How can a small protein grip a surface where positively charged arginines and lysines lie among aromatic rings, small side chains and exposed backbone? Any polar group it buries gives up water and needs a partner in return. That is the problem posed by this site on a bacterial Ada DNA repair metal-binding domain-containing protein.

The target sequence is: MWKLLDAQGEPSLSREPGRLGGHRRSKVYGRLDCPAALLALSKGGYRQHRVFFIDEPTAISAGFRPCGRCMVAEYRQWNSENRKQETECSSYHH

The binder, a 123-residue nanobody, starts as: EVQLVESGGGVVQPGRSLRLSCAASGFRLKHYATHWVRQAPGKGLEWIGNIYPGGELDYNPSLKSLVTISRDDSTNTLYLQMNSLRAEDTAIYYCARSGDGYPDDDLDGLAYWGKGTLVTVSS

Here is the predicted structure of the unmutated complex.
């Protein structure tokens, strides 16, 4: 059994390994083979905070953002949407 | 654009307390790990601590009893409270943000830095 995070960010047991990795403390998700994540794992400190998700919608629902290095397109979209939301909130106060 | 602007530095007497502020713009503090780092005259960078998106804190063990990091998400401002200041606390104090990707545990991974604010503890 594999320990993943569900859409609420809670531990869940799965018969399949996650397709995405994440860092619990920074709330970043990304590819399992992300060079930055693999380097951090080799140093040892990252391992105790590494989490896994079955898919991207699950990671997003759990409050994680995409890695800006291994998921550049997804990060740009996330960043654009967050800036849009802030602007629209302010504009819609009327 | 990502900007970090420190303030609150100045000359203080030994034994006094000081609170530094870091105003962030171009991003929300709640989405990135942010750090305080200092550099004393003639020395290298010394990491003070950080706060993660969820509010978890890590501190340099040698400074843990003297400092407190906090964050106000409504004003998008990071704070460093320093107590019982000593002459060796004289330094330029910087706030810094992690890069866009996975976290990096050392200072080489901090992508955006403020200009710093000078704290002088006069003896």
């Amino acid at each position: 059994m594999w320990k993943l995070l569900d859409a609420q960010g809670e531990p869940s047991l799965s018969r399949e390994p996650g397709r995405l990795g994440g860092h619990r403390r920074s709330k970043v998700y990304g590819r399992l083979d992300c060079p930055a994540a693999l380097l951090a794992l080799s140093k040892g400190g990252y391992r105790q905070h590494r989490v896994f998700f079955i898919d991207e919608p699950t990671a997003i629902s759990a409050g994680f953002r995409p890695c800006g290095r291994c998921m550049v397109a997804e990060y740009r979209q996330w960043n654009s949407e967050n800036r849009k939301q802030e602007t629209e909130c302010s504009s819609y106060h009327h | 654009e990502v900007q970090l602007v420190e303030s609150g530095g100045g000359v203080v007497q030994p034994g006094r307390s000081l609170r530094l502020s870091c105003a962030a713009s171009g991003f929300r503090l709640k989405h990135y790990a942010t750090h305080w780092v200092r550099q004393a005259p003639g020395k290298g960078l010394e990491w003070i601590g950080n706060i993660y998106p969820g509010g978890e804190l890590d501190y340099n063990p040698s400074l843990k009893s003297l400092v407190t990091i906090s964050r106000d998400d409504s004003t998008n401002t990071l704070y460093l409270q320093m107590n019982s200041l000593r002459a060796e606390d004289t330094a330029i104090y910087y706030c810094a943000r992690s890069g866009d990707g996975y976290p990096d545990d050392d200072l080489d991974g901090l992508a955006y830095w403020g200009k710093g604010t000078l704290v002088t503890v006069s003896s």

All structures here are modelled, so every effect on binding is a prediction rather than a measurement. Residues are numbered sequentially along each chain, without an antibody numbering scheme. Each step makes one mutation in the parent, the best design so far; CDR1, CDR2 and CDR3 are the binder's recognition loops.

Step 1. Binder E56, in CDR2, forms salt bridges with target R24 and R25 and rests against R25. How does predicted binding shift, if at all, with E56R?

Result: It shifts sharply downward, and the parent stays. The model cannot place the variant reliably. The likely cause is a positive charge facing arginines that previously had an acidic partner.

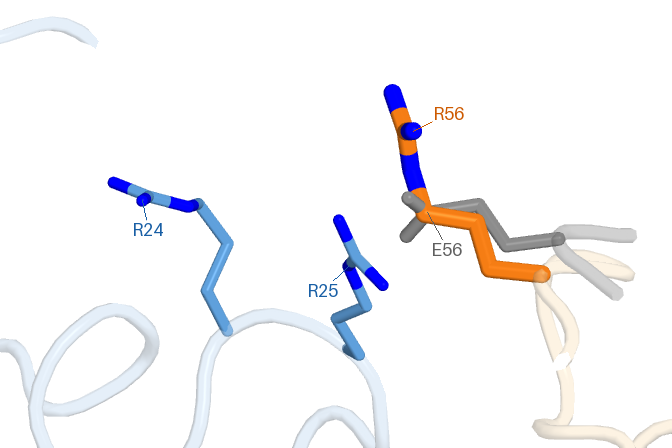
E56R is shown near target R24 and R25, with the old side chain gray, the new one orange and target residues blue. Each close-up shows one of several predicted models, with close polar atoms joined by dashes; the text counts only contacts that most of the models share.

Step 2. Binder P53, also in CDR2, lies against target S26 and K27. Is P53E expected to bind better or worse than the parent?

Result: Far worse; predicted binding drops and the mutation is discarded. No dependable structure emerges. Proline's compact ring or its restraint on the backbone may matter more than a charge complementary to K27.

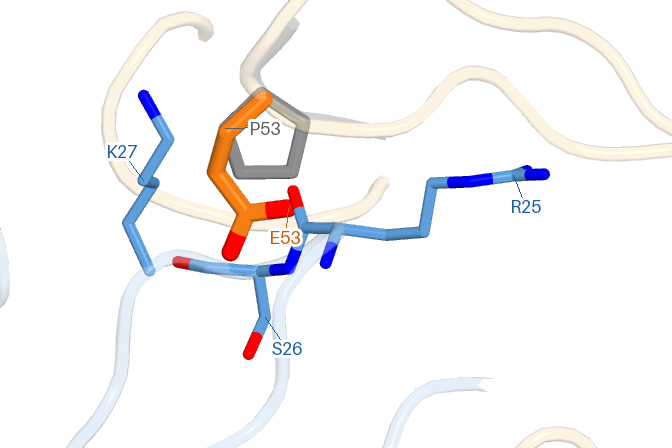
P53E is shown with target R25, S26 and K27.

Step 3. In CDR1, binder Y32 touches target R65 and W78 and hydrogen-bonds to Y75. Does Y32R represent an improvement in predicted binding?

Result: No, a regression, so tyrosine stays. The variant's placement is uncertain, but losing an aromatic ring and adding positive charge beside R65 could both contribute.

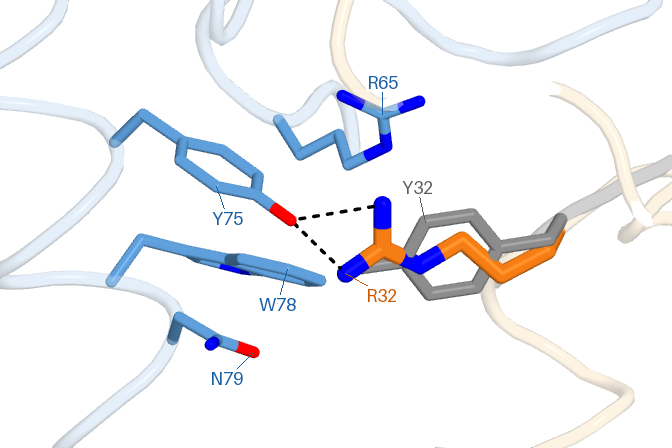
Y32R is shown with target R65, Y75, W78 and N79.

Step 4. Binder A33, in CDR1, has no consistent contact with the target. Does A33D reduce predicted binding?

Result: No, it increases it, and A33D joins the parent. The aspartate touches and hydrogen-bonds to target S26, while binder Y102 gains contact with target A36. A short carboxylate plausibly reaches a polar partner that alanine's methyl group cannot use.

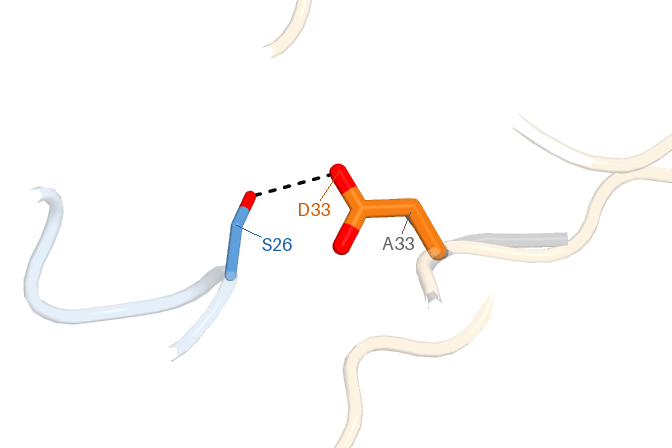
A33D is shown with target S26.

Step 5. Binder E56 pairs with target R24 and R25, and aspartate offers the same charge on a shorter arm. Does E56D gain or lose computed affinity?

Result: Neither; computed affinity is about unchanged, and E56 stays. D56 keeps the salt bridge to R25 but loses the packing there and the bridge to R24. Negative charge near R25 may therefore count for more than exact reach.

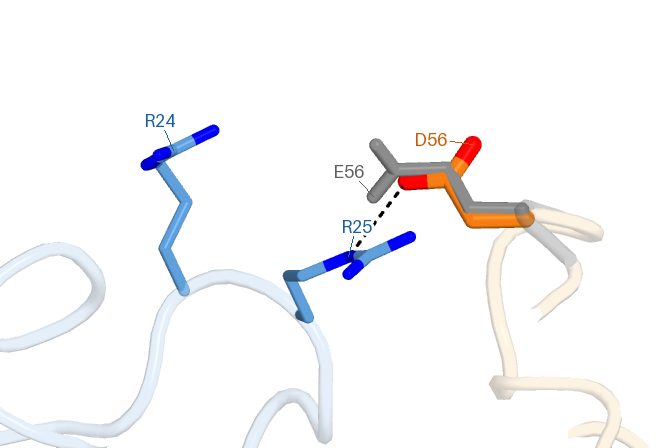
E56D is shown with target R24 and R25.

Step 6. Binder R28, in CDR1, lies against target E86 in a salt bridge. How, if at all, does R28T shift modelled binding?

Result: It doesn't shift appreciably, and the parent stands. T28 hydrogen-bonds to the backbone of target N82. Elsewhere, binder N76 gains contact with target K84, and binder H31 loses a hydrogen bond to N82. These gains and losses may roughly cancel.

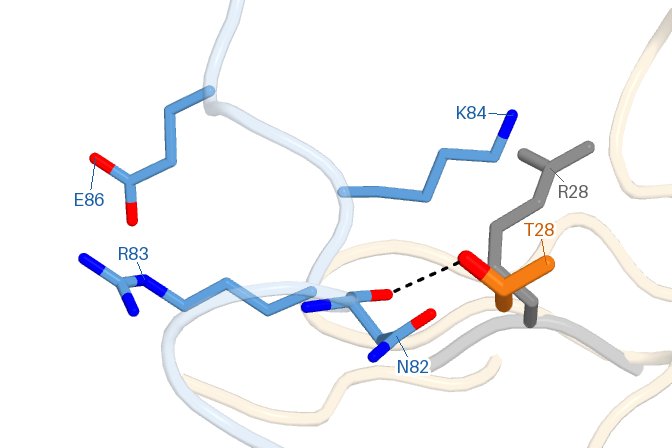
R28T is shown with target N82, R83, K84 and E86.

Step 7. Binder Y32 meets target R65, Y75 and W78, and Y32I replaces its ring with a branched aliphatic group. Is this variant predicted to bind better or worse than the parent?

Result: Worse; predicted binding drops, and Y32 is kept. No trustworthy bound arrangement is found. Since both isoleucine and arginine fall short, this patch seems to prefer a flat ring, with hydrophobicity alone insufficient.

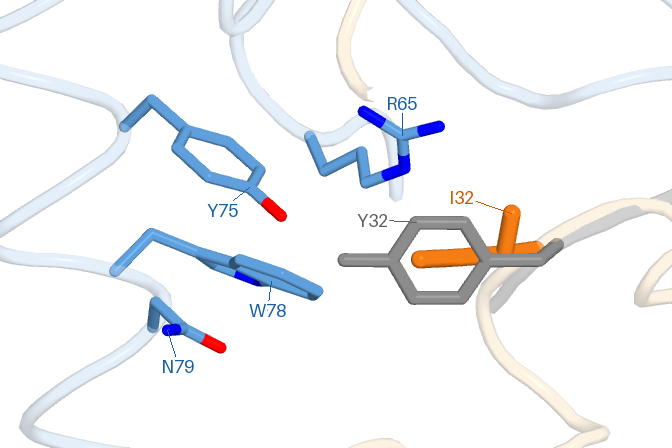
Y32I is shown with target R65, Y75, W78 and N79.

Step 8. P53N puts a small neutral amide where the binder's proline touches target S26 and K27. Is that an improvement in computed binding?

Result: No, a large regression, and the parent is unchanged. The complex is too uncertain to read contacts from. Asparagine is uncharged, so the earlier loss with glutamate probably involves more than charge.

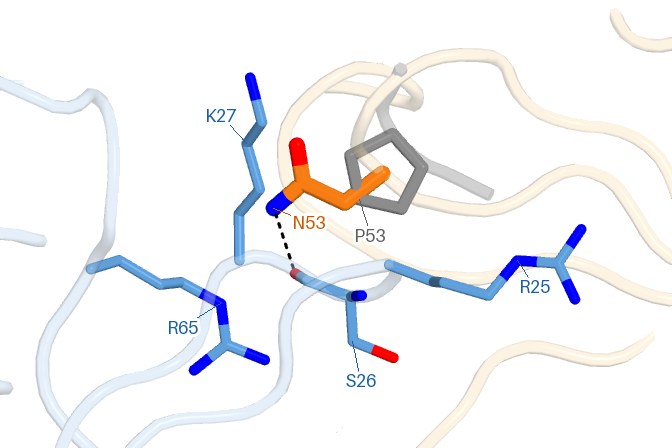
P53N is shown with target R25, S26, K27 and R65.

Step 9. P53Q places a longer amide at the same binder position, against target S26 and K27. Does it reduce predicted binding?

Result: Yes, it reduces it greatly, and proline remains. Again the model settles on no reliable placement. Glutamate, asparagine and glutamine all lack proline's ring, which may hold CDR2 in shape, although all are also polar and could simply suit this spot poorly.

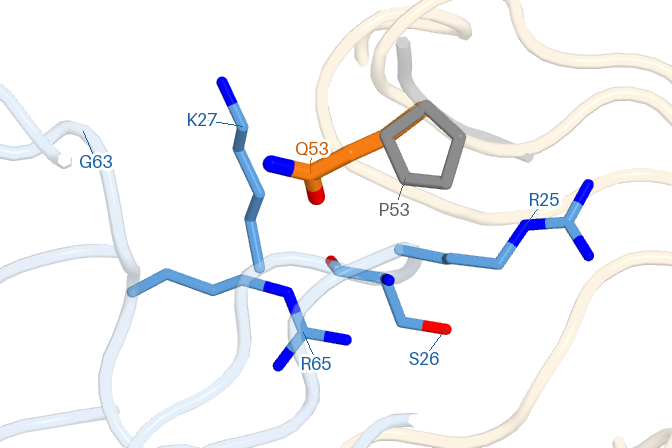
P53Q is shown with target R25, S26, K27, G63 and R65.

Step 10. Binder H31, in CDR1, rests on target W78, hydrogen-bonds to N82 and makes a backbone hydrogen bond to R65. Does H31F gain or lose predicted affinity?

Result: It gains predicted affinity, and the parent now carries A33D and H31F. F31 keeps the backbone bond and packs against both W78 and N82, giving up the hydrogen bond to the latter. A larger, less polar ring probably suits the tryptophan and is cheaper to remove from water.

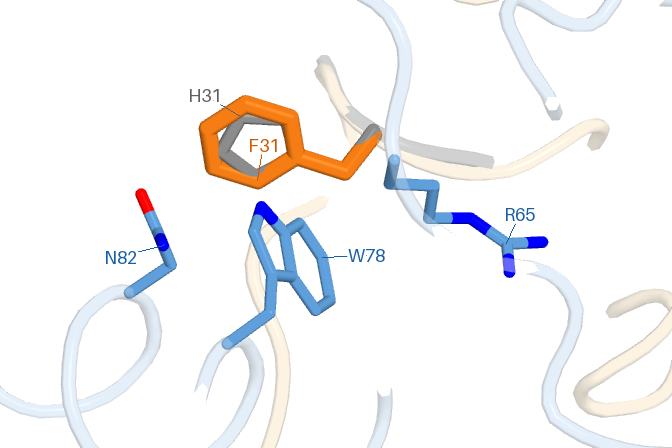
H31F is shown with target R65, W78 and N82.

Step 11. Binder Y52, in CDR2, lies against target R25. Which way, if either, does predicted binding shift with Y52E?

Result: It shifts far downward, and Y52 stays. E52 still touches R25 and adds a salt bridge to it, but binder E56 loses its bridge to target R24, and binder Y102 loses contact with target A36. With binder E56 and D58 already nearby, another acid may crowd the charges while sacrificing a useful ring.

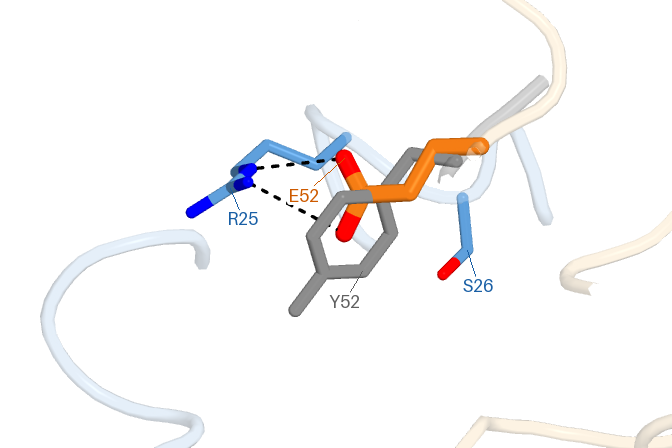
Y52E is shown with target R25 and S26.

Step 12. In the current parent, binder R28 hydrogen-bonds to target Q85. Would R28L be expected to bind better or worse?

Result: Neither; the prediction is about the same, and R28 stays. Leucine lies along target R83, K84 and Q85, so nonpolar contact may make up for the missing hydrogen bond.

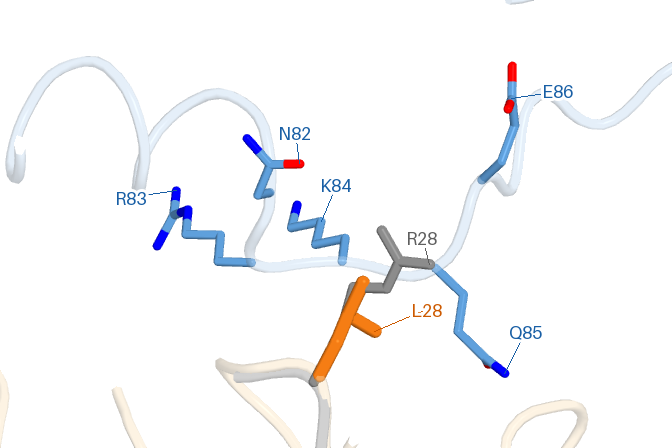
R28L is shown with target N82, R83, K84, Q85 and E86.

Step 13. Binder Y102, in CDR3, hydrogen-bonds to the backbone of target G21 and G30 and nestles among G22, H23, V28, G30, C34, A36, A37, Y46 and C67. Does Y102D improve modelled binding?

Result: No, it is a regression and is set aside. D102 retains contact only with A36 and A37. A carboxylate probably pays to shed water in these largely nonpolar surroundings and finds no partner to compensate.

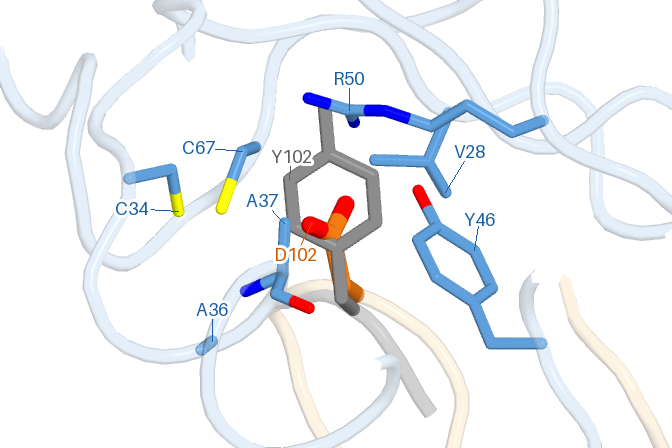
Y102D is shown with target V28, C34, A36, A37, Y46, R50 and C67.

Step 14. With A33D and H31F in place, binder E56 bridges to target R24 and touches R25. Does E56R reduce predicted binding in this background?

Result: Yes, it reduces it, and E56 is retained. R56 touches R25, bringing like charges together. Binder D58 loses its salt bridge to R25, and binder Y102 its contact with target A36. This supports the repulsion inferred in step 1.

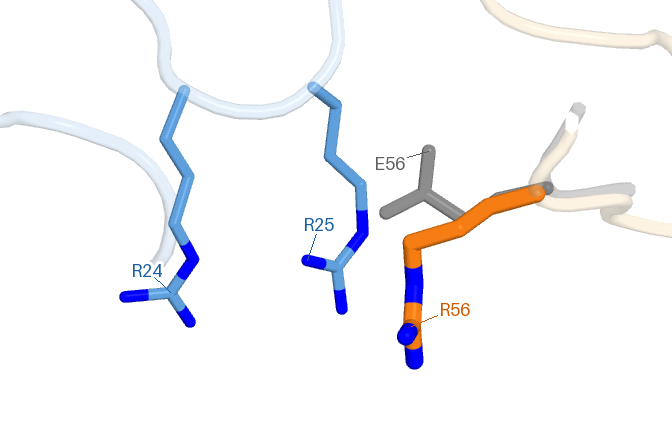
E56R is shown in this parent with target R24 and R25.

Step 15. R28S puts a small hydroxyl side chain where the binder's arginine hydrogen-bonds to target Q85. Does the variant gain or lose computed affinity?

Result: It loses computed affinity, so the parent stands. S28 makes no lasting contact with the target. Threonine and leucine each find substitute contacts, which suggests that this position accepts varied chemistry provided it engages the target.

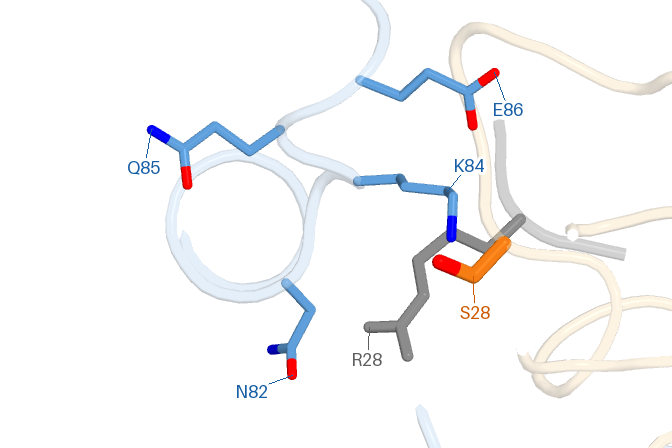
R28S is shown with target N82, K84, Q85 and E86.

Step 16. Y32F removes the hydroxyl from the binder tyrosine that touches target R65 and W78 and hydrogen-bonds to Y75. How does predicted binding shift, if at all?

Result: It stays about level, and Y32 remains. F32 packs against R65, Y75 and W78 without the hydrogen bond, while binder R28 and Y102 gain contacts with target K84 and Y29, respectively. Set beside Y32R and Y32I, this points to the ring as the important feature.

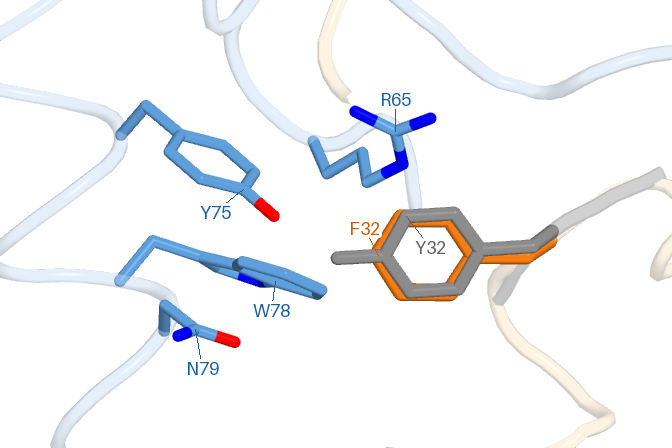
Y32F is shown with target R65, Y75, W78 and N79.

Step 17. Binder D106, in CDR3, forms a salt bridge with target K43. Is D106Y predicted to bind better or worse than the parent?

Result: Neither, it is about the same, and D106 stays. The tyrosine leans on K43, and binder Y102 gains contact with target Y29. A ring against lysine's hydrocarbon stem may be worth about as much as the charge pair.

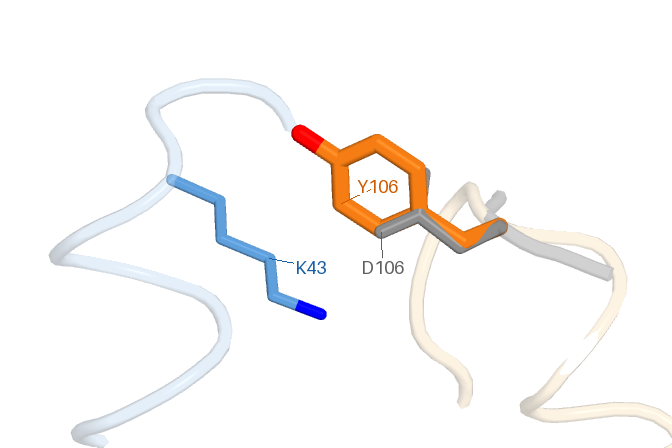
D106Y is shown with target K43.

Step 18. Binder Y102 hydrogen-bonds to the backbone of target G21 and G30 and touches a broad patch including H23, V28, C34, A36, A37, Y46 and C67. Does Y102P represent an improvement in predicted binding?

Result: Yes, an improvement, and it joins the parent. P102 touches only A36, A37 and Y46, and the hydrogen bonds are gone. Binder R28, N76 and P103 gain contacts with target K84, Q85 and Y46, respectively. The contacts alone do not clearly explain the gain. Adjacent prolines may stiffen CDR3 in a suitable shape, without the charge that aspartate brings.

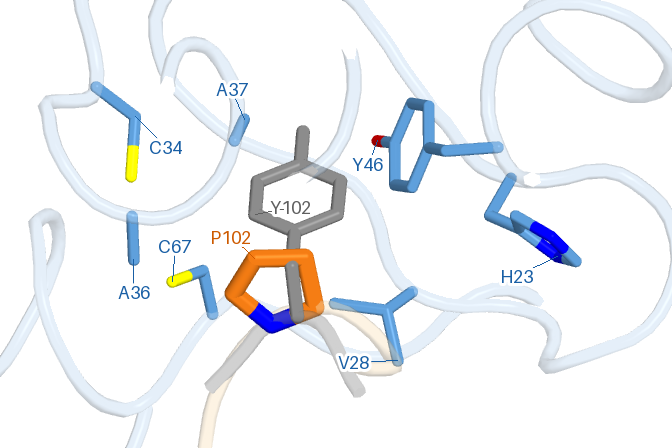
Y102P is shown with target H23, V28, C34, A36, A37, Y46 and C67.

The best design overall carries H31F, A33D and Y102P. It is predicted to bind far better than the starting design, and its modelled interface is moderately confident.

Its sequence is: EVQLVESGGGVVQPGRSLRLSCAASGFRLKFYDTHWVRQAPGKGLEWIGNIYPGGELDYNPSLKSLVTISRDDSTNTLYLQMNSLRAEDTAIYYCARSGDGPPDDDLDGLAYWGKGTLVTVSS

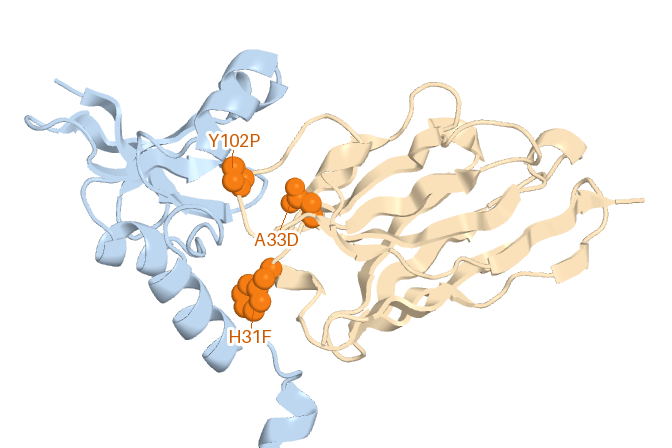
The whole final complex is shown with the target pale blue, the binder pale orange and the side chains changed by H31F, A33D and Y102P as orange spheres.

What, then, does this target want from a binder? In CDR1, the predictions favor aromatic rings against target W78: phenylalanine at binder position 31, and tyrosine or phenylalanine at 32. They also favor aspartate at 33, hydrogen-bonded to target S26. Position 28 is more tolerant, accepting arginine, threonine or leucine.

In CDR2, they favor tyrosine at 52, proline at 53 and an acid of either length at 56, facing target R24 and R25. In CDR3, they favor proline at 102 against target A36, A37 and Y46, while 106 can meet target K43 with aspartate or tyrosine. The model also has binder D58 pairing with target R25, binder D100 bonding to target R65, G68 and Y75, and binder P103 touching target H23, S26 and Y46, though no mutation tests these.

The predictions disfavor arginine at 56, arginine or isoleucine at 32, serine at 28 and polar replacements for P53. Although the site is rich in positive charge, they also disfavor trading the ring at binder position 52 or 102 for an acid.